The starting design is a 71-residue helical minibinder, and its target is a bacterial protein containing a pyridoxamine 5'-phosphate oxidase N-terminal domain.

Target sequence: MHNLVDQARQIVEENRYMTIATAAPDGKPWISPVFFAYDSDYNLFWVSNKNSLHSKLIRQNPRAAIVIFDSKAGEGEGDAVYFDTLVHELEDLDEIRAAMKVLGKRVTKDEFRVKSVEEVTKAAAWRIYKAMPQVVSKLTTGEYINGQYVDKRVEISLN

Starting binder sequence: SELVREILRAVLVESPSLDFDEQLAQIRQQAEARGLSAGEAERLAQAYESLLSDSPDGFFIYKRMKAELSQ

Folding the sequences together gives this model.
């Protein structure tokens, strides 16, 4: 168990982009890579234009699936962390200020930081989004089930 | 182009607004003031909106443009 959790934490730390799956009311999927940050509870944060399709879909349905993985891994060495989440567009100023700090720690150039709450609220084009994990899962190293080798997702706690 | 650069400087640096719809309207207005057709102005506004909405780096692109145009 510690090995899976440590591996998952490393995947989250070492990857700068994550992929968000959203769905339209009719079930049509939409996929969106974003730069992300995370806090000590492994809530996931990003900044997007409020008019992006994934932002519009999130407002209609806050459920989103998220994957973080290293796409440069060698054949047979692929691994991933999966999040079932509820996503919120941040409007509360204290939440925004806290998220600005979380995002700022992951950005290396000051010019790319959110500098004020006014940049990400009200009439501004940009919003901070927070994905709150409901279930986090990690691939096992594989196991035999009924004589078949099967990769399985195991629920984990990143805390 | 230098013309596009001057339009974006006017909108993003010289008389900035955080309101996205206002930015799009000002892009159209500034483009027409500089001799672009209404169709060309609309295409520029749409390109700006699409770039910032569809890119995984939309916010970073926005911040870079503002920094470079302020020089």
């Amino acid at each position: 168990m510690h090995n899976l959790v440590d591996q998952a934490r490393q995947i989250v730390e070492e990857n700068r982009y994550m992929t968000i799956a959203t769905a339209a009311p009719d079930g049509k999927p939409w996929i969106s890579p974003v730069f992300f940050a995370y806090d000590s509870d492994y809530n996931l944060f990003w900044v997007s234009n409020k008019n992006s399709l994934h932002s519009k879909l999130i407002r209609q349905n806050p459920r989103a699936a998220i994957v973080i993985f290293d796409s440069k891994a060698g054949e047979g060495e692929g691994d991933a962390v999966y999040f079932d989440t509820l996503v919120h567009e941040l409007e509360d100023l204290d939440e925004i200020r806290a998220a600005m700090k979380v995002l700022g720690k992951r950005v290396t150039k000051d010019e790319f930081r959110v500098k004020s709450v006014e940049e990400v609220t009200k009439a501004a084009a940009w919003r901070i989004y927070k994905a709150m994990p409901q279930v986090v899962s990690k691939l096992t190293t594989g196991e035999y089930i009924n004589g078949q080798y099967v990769d399985k997702r195991v629920e984990i706690s990143l805390n | 182009s230098e013309l596009v650069r001057e339009i974006l400087r006017a909108v993003l640096v010289e008389s900035p607004s955080l309101d996205f719809d206002e930015q799009l309207a000002q892009i159209r207005q500034q483009a027409e003031a500089r001799g672009l057709s209404a169709g060309e102005a609309e295409r520029l506004a749409q390109a700006y909106e699409s770039l910032l909405s569809d890119s995984p780096d939309g916010f970073f692109i926005y911040k870079r443009m503002k920094a470079e145009l302020s020089q």

All structures and binding effects described here come from computation rather than experiment.

The binder's fourth helix supplies much of the interface. Phe59 sits among the target's Val47, Arg113, Val114 and Trp126, and Phe60 against Phe35, Val107 and Phe112. Lys63 forms a salt bridge with target Glu119 and a hydrogen bond to the Arg113 backbone. Binder Leu52 and Tyr62 also rest on Trp126, while Asp57, in the loop before the fourth helix, hydrogen-bonds to target Tyr17. Binder residues 18 to 20 lie along the target's Glu118, Ala123 and Ala125.

Each step makes substitutions in the parent, the best design so far, and is compared with it.

## Step 1: L18F and L52V

With L18F and L52V, predicted binding is weaker. In the binder's loop, Phe18 reaches beyond target Glu118 to Glu119 and Ala124, and gains a backbone hydrogen bond with Ala125. Val52 still touches Trp126. However, binder Phe20 loses its backbone bond with Ala123, so the larger ring may rearrange the loop more than it improves it. Neither substitution is kept.

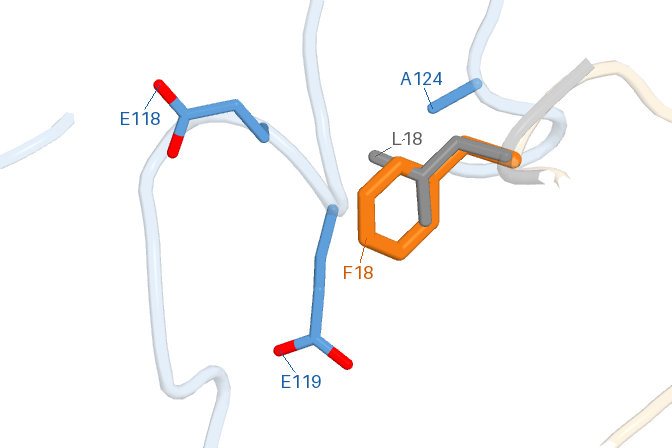
L18F near target Glu118, Glu119 and Ala124, with the old side chain in gray, the new one in orange and target residues in blue. Here and below, any dashes link polar atoms that lie close in one sampled model; some don't hold up in repeat predictions, and the text doesn't count them.

## Step 2: L52Y and S53K

The pair L52Y and S53K, in the third helix, is expected to reduce affinity. Tyr52 keeps leucine's contact with target Trp126, but Lys53 only grazes Ser52, where serine had rested. Binder Leu18 and Phe20 also lose contacts, suggesting that the added bulk shifts how the binder sits.

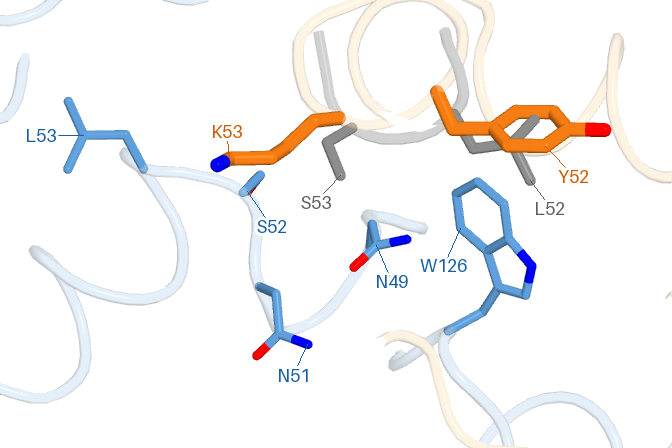
S53K and L52Y beside target Asn49, Asn51, Ser52, Leu53 and Trp126.

## Step 3: E49P and F60I

Introducing E49P and F60I is predicted to be very harmful. Binder Phe60 spanned the target's Phe35, Val107 and Phe112, whereas the shorter isoleucine reaches only Phe112. Binder Glu49 hardly met the target, but proline lacks a backbone NH and may distort the third helix. Either could account for the loss.

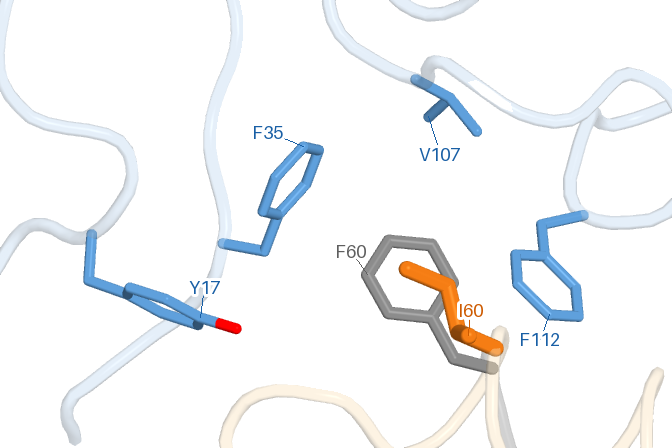
F60I with target Tyr17, Phe35, Val107 and Phe112.

## Step 4: D19K and K63E

Two charge reversals, D19K and K63E, give what is expected to be a weaker binder. Lys19 touches target Ala123 just as aspartate did. Glu63, though, loses lysine's packing, hydrogen bond and salt bridge, and puts a negative charge near target Glu119. That repulsion makes it the likelier cause.

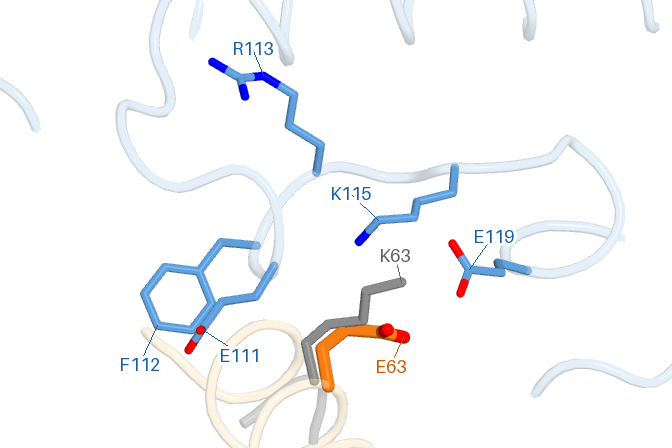
K63E among target Glu111, Phe112, Arg113, Lys115 and Glu119.

## Step 5: Y62F and K63W

Predicted binding is much weaker with Y62F and K63W. Phe62 stays on target Trp126, lacking only tyrosine's hydroxyl. Trp63 lies against Glu119 but has no charge to pair with it, and the bond to the Arg113 backbone disappears. Bulk seems a poor replacement for these polar interactions, although Y62F may share the blame.

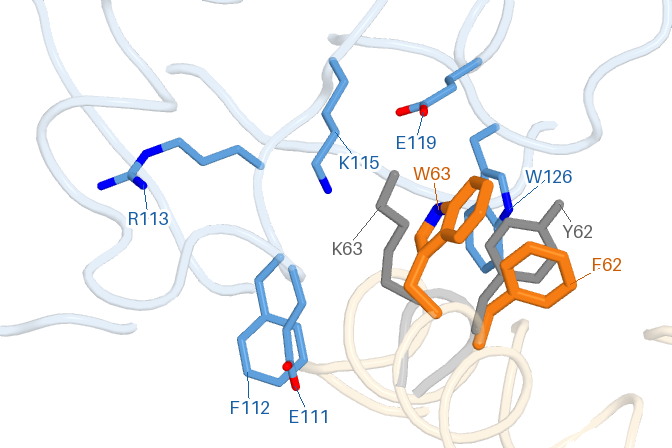
K63W and Y62F with target Glu111, Phe112, Arg113, Glu119 and Trp126.

## Step 6: D57G and G58Y

Together, D57G and G58Y are expected to reduce affinity sharply. Tyr58, at the start of the fourth helix, leans on target Trp126, which glycine scarcely reached. Gly57, however, gives up both the hydrogen bond and the packing with Tyr17. Losing that anchor, or crowding the site with a new ring, may outweigh the added contact.

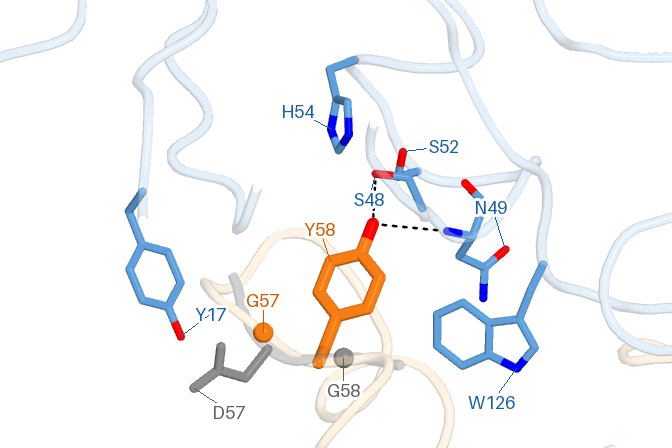
G58Y and D57G near target Tyr17, Asn49, Ser52 and Trp126.

## Step 7: L18M and P56S

The loop substitutions L18M and P56S are predicted to be harmless, though they bring no gain. Met18 adds contact with target Glu119 and a backbone bond with Ala124. Ser56 trades proline's packing on Tyr17 and Pro33 for a hydrogen bond to the Pro33 backbone. Gains and losses appear to balance, and the parent stays.

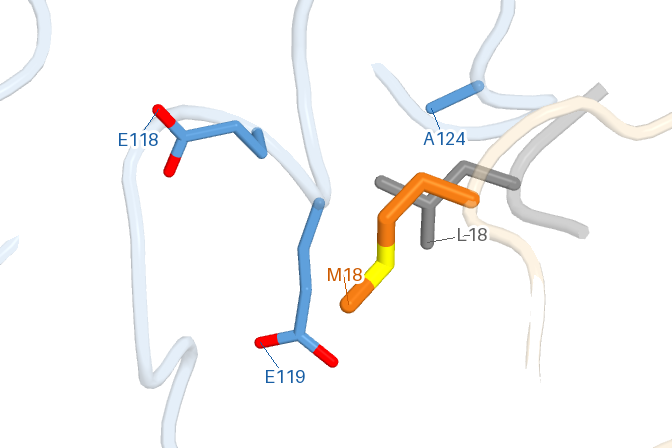
L18M beside target Glu118, Glu119 and Ala124.

## Step 8: F59G and R64L

A design carrying F59G and R64L is expected to be a far weaker binder. Its position on the target is too uncertain for new contacts to be described. Binder Arg64 had touched only Phe112, while Phe59 filled the space among Val47, Arg113, Val114 and Trp126. Glycine removes that ring and also tends to destabilize helices, making it the main suspect.

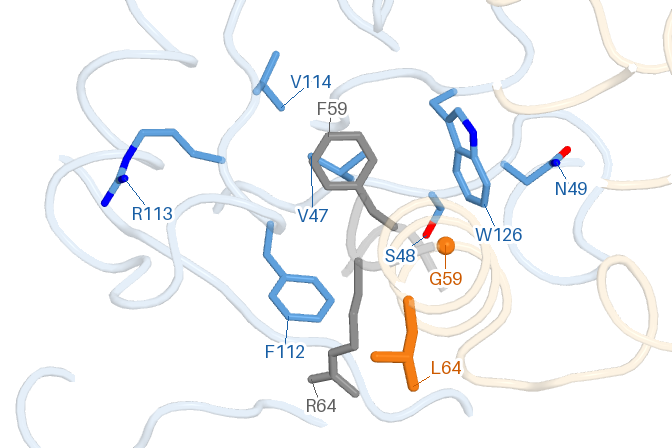
F59G and R64L with target Val47, Phe112, Arg113, Val114 and Trp126.

## Step 9: F20W and D57E

With F20W and D57E, predicted binding is stronger. Trp20, in the second helix, keeps the backbone bond with target Ala123 and the contact with Ala125. Glu57 keeps its hydrogen bond and packing with Tyr17. Elsewhere, the backbone of binder Leu52 gains a bond to Asn49, while Phe60 leaves Val107. The larger side chains may seat the binder better, but the contacts single out neither. Both enter the parent.

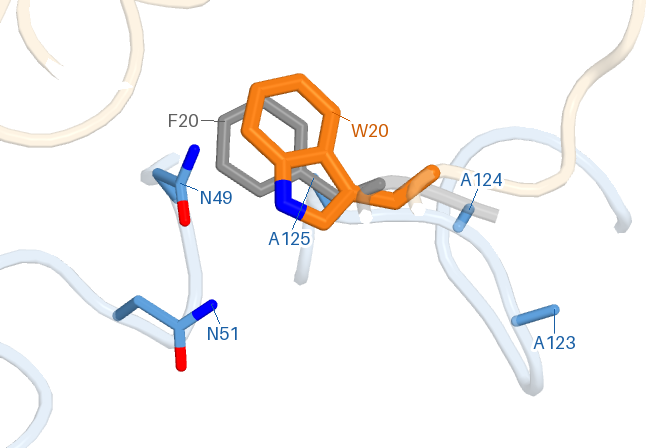
F20W near target Asn49, Asn51, Ala123, Ala124 and Ala125.

## Step 10: L52I and Y62F

The conservative pair L52I and Y62F is predicted to be very harmful. Both residues still touch target Trp126, but position 52 loses its backbone bond to Asn49, and binder Leu18 leaves Glu119. Isoleucine branches close to the backbone and may fit less comfortably. The tyrosine hydroxyl could matter too; these modest contact changes do not fully explain so large a drop.

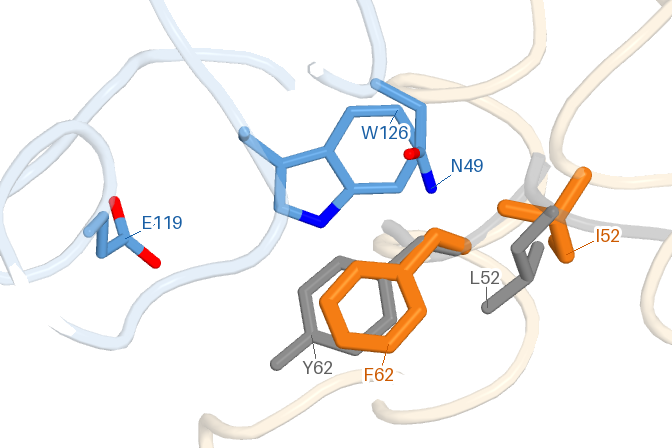
L52I and Y62F with target Asn49, Glu119 and Trp126.

## Step 11: L52E and E57T

Combining L52E and E57T is expected to reduce affinity greatly. Glu52 sets a charge against the hydrophobic ring of target Trp126, and the backbone bond to Asn49 is lost. Thr57 still touches Tyr17 but no longer hydrogen-bonds to it, perhaps because its hydroxyl is a poor stand-in for a carboxylate.

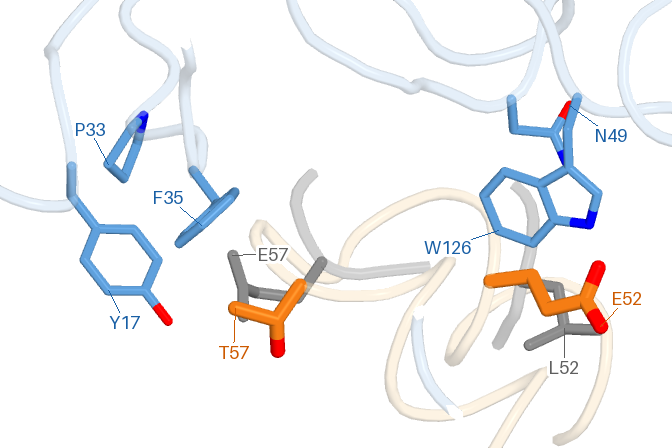
L52E and E57T with target Tyr17, Pro33, Phe35, Asn49 and Trp126.

## Step 12: L18A and E57I

Predicted binding is far weaker after L18A and E57I. Ala18 only brushes the target, where leucine lay against Glu118 and Glu119. Ile57 keeps contact with Tyr17, but its hydrocarbon side chain cannot accept a hydrogen bond. Every replacement of the acid at 57 with a neutral residue has accompanied a large loss, though always alongside another substitution.

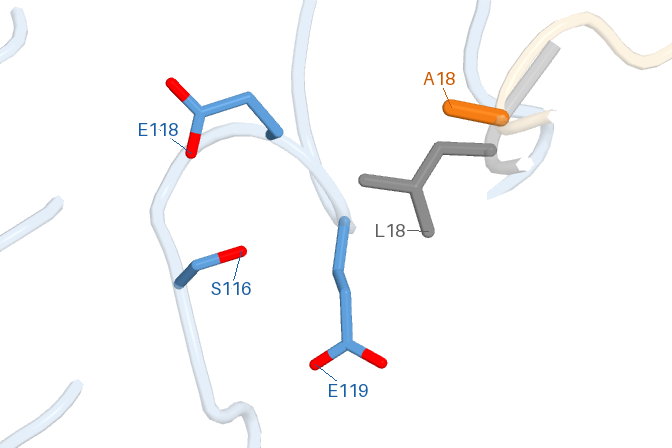
L18A beside target Ser116, Glu118 and Glu119.

## Step 13: S53T and R64K

The pair S53T and R64K is expected to enhance affinity. Binder Ser53 sat only loosely by the target's Asn49, Asn51 and Ser52. Threonine keeps a hydroxyl and adds a methyl group, and it now hydrogen-bonds to Asn49 and nestles against both asparagines. Lys64 rests on Phe112 as arginine did. The new contacts point to Thr53, although it is not tested alone. Both join Trp20 and Glu57 in the parent.

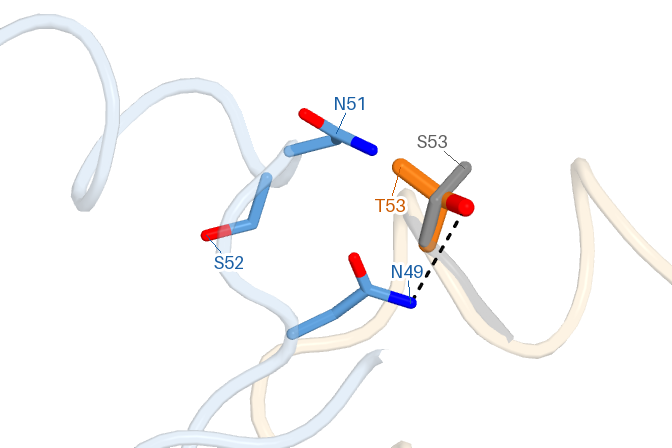
S53T with target Asn49, Asn51 and Ser52.

## Step 14: F59A and K63E

F59A with K63E is expected to make a much weaker binder. Ala59 retains only target Trp126 among the ring's former partners, probably leaving a gap. Glu63 touches Phe112 but forms neither the salt bridge with Glu119 nor the bond to the Arg113 backbone. The fourth helix thus loses hydrophobic and electrostatic support at once.

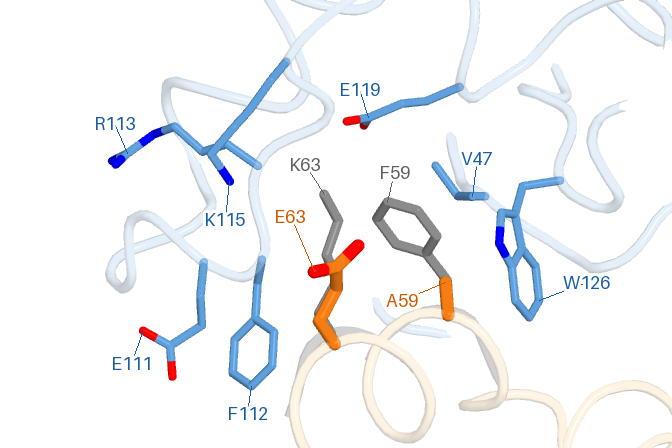
F59A and K63E among target Val47, Phe112, Arg113, Glu119 and Trp126.

## Step 15: G58Q and F59Y

The substitutions G58Q and F59Y are predicted to be strongly harmful. Yet Gln58 adds packing on target Ser48 and Trp126, and hydrogen bonds to Ser52 and the Asn49 backbone. Tyr59 loses Arg113 but bonds to Glu119. The contacts alone do not explain the result. Burying polar groups means stripping away their water, and that cost, or simple crowding, may exceed what the new bonds repay.

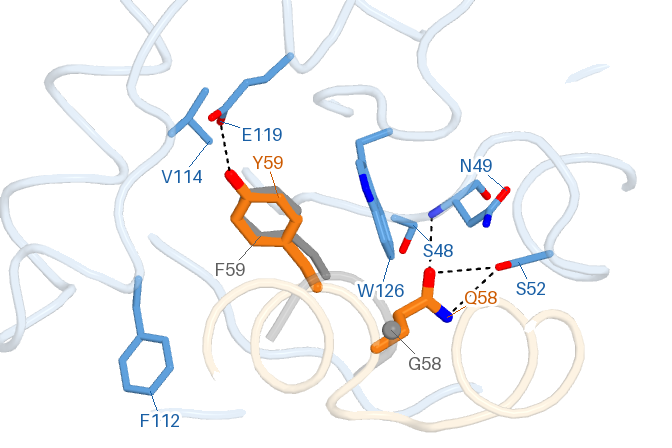
F59Y and G58Q with target Ser48, Asn49, Ser52, Val114, Glu119 and Trp126.

## Step 16: D19F and T53I

With D19F and T53I, predicted binding is much weaker. Phe19 touches only target Ala123, as aspartate did. Ile53 lies against Asn49, Asn51 and Ser52 but has no hydroxyl to bond with Asn49. The backbone bonds from binder Leu52 and Trp20 also vanish, although Leu18 gains one. This polar patch probably suits a hydrogen-bonding partner better than a larger hydrophobe.

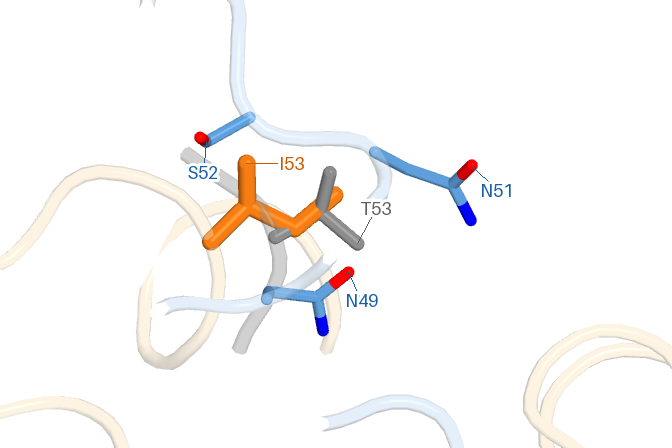
T53I beside target Asn49, Asn51 and Ser52.

## Step 17: L18T and K63R

Making L18T and K63R leaves predicted binding about the same. Thr18 keeps leucine's contacts with target Glu118 and Glu119. Arg63 preserves the salt bridge with Glu119 and bonds to the backbone of Glu111 instead of Arg113, though it also approaches the positive Lys115. Retaining the charge may be what makes it tolerable. The parent is unchanged.

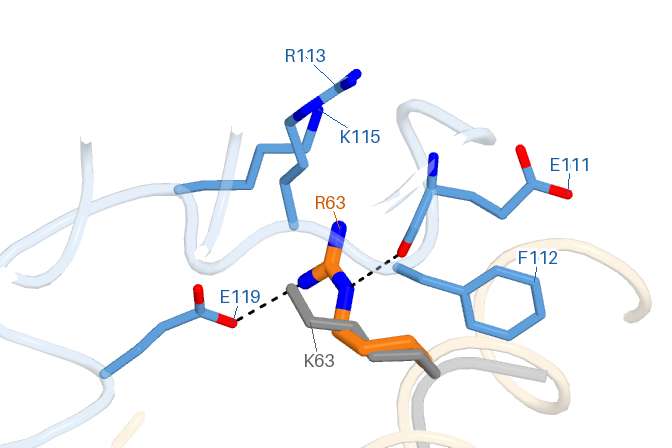
K63R among target Glu111, Phe112, Arg113, Lys115 and Glu119.

## The resulting design

The best design is the one from step 13, carrying F20W, S53T, D57E and R64K. Its predicted binding is much stronger than the starting design's, and its interface is modelled with confidence.

Final binder sequence: SELVREILRAVLVESPSLDWDEQLAQIRQQAEARGLSAGEAERLAQAYESLLTDSPEGFFIYKKMKAELSQ

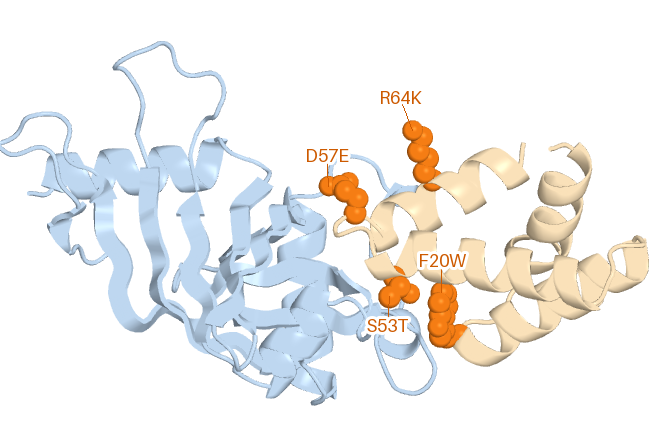
The whole final complex, with the target in pale blue, the binder in pale orange and side chains that differ from the start as orange spheres.

## What this target wants

Because substitutions came in pairs, each preference is an inference. The predictions favor a hydrophobic center, with phenylalanine at binder position 59 against the target's Val47, Val114 and Trp126, and another at 60 against Phe35 and Phe112. Leu52 and Tyr62 flank Trp126, and no design replacing either matched its parent.

Around this center, they favor well-placed polar groups: lysine or arginine at binder position 63 for target Glu119, an acid at 57 for Tyr17, and a small hydroxyl-bearing residue, preferably threonine, at 53 for Asn49. Tryptophan at 20 and lysine at 64 belong to improving pairs. Binder position 18 appears more forgiving, accepting leucine, methionine or threonine.

The predictions argue against shrinking the central rings, losing the charge at 57 or 63, enlarging Gly58, placing a long or purely hydrophobic side chain at 53, or putting proline into the third helix. Extra contacts alone are a poor guide here, as the predicted gains come from conservative substitutions that preserve the main anchors.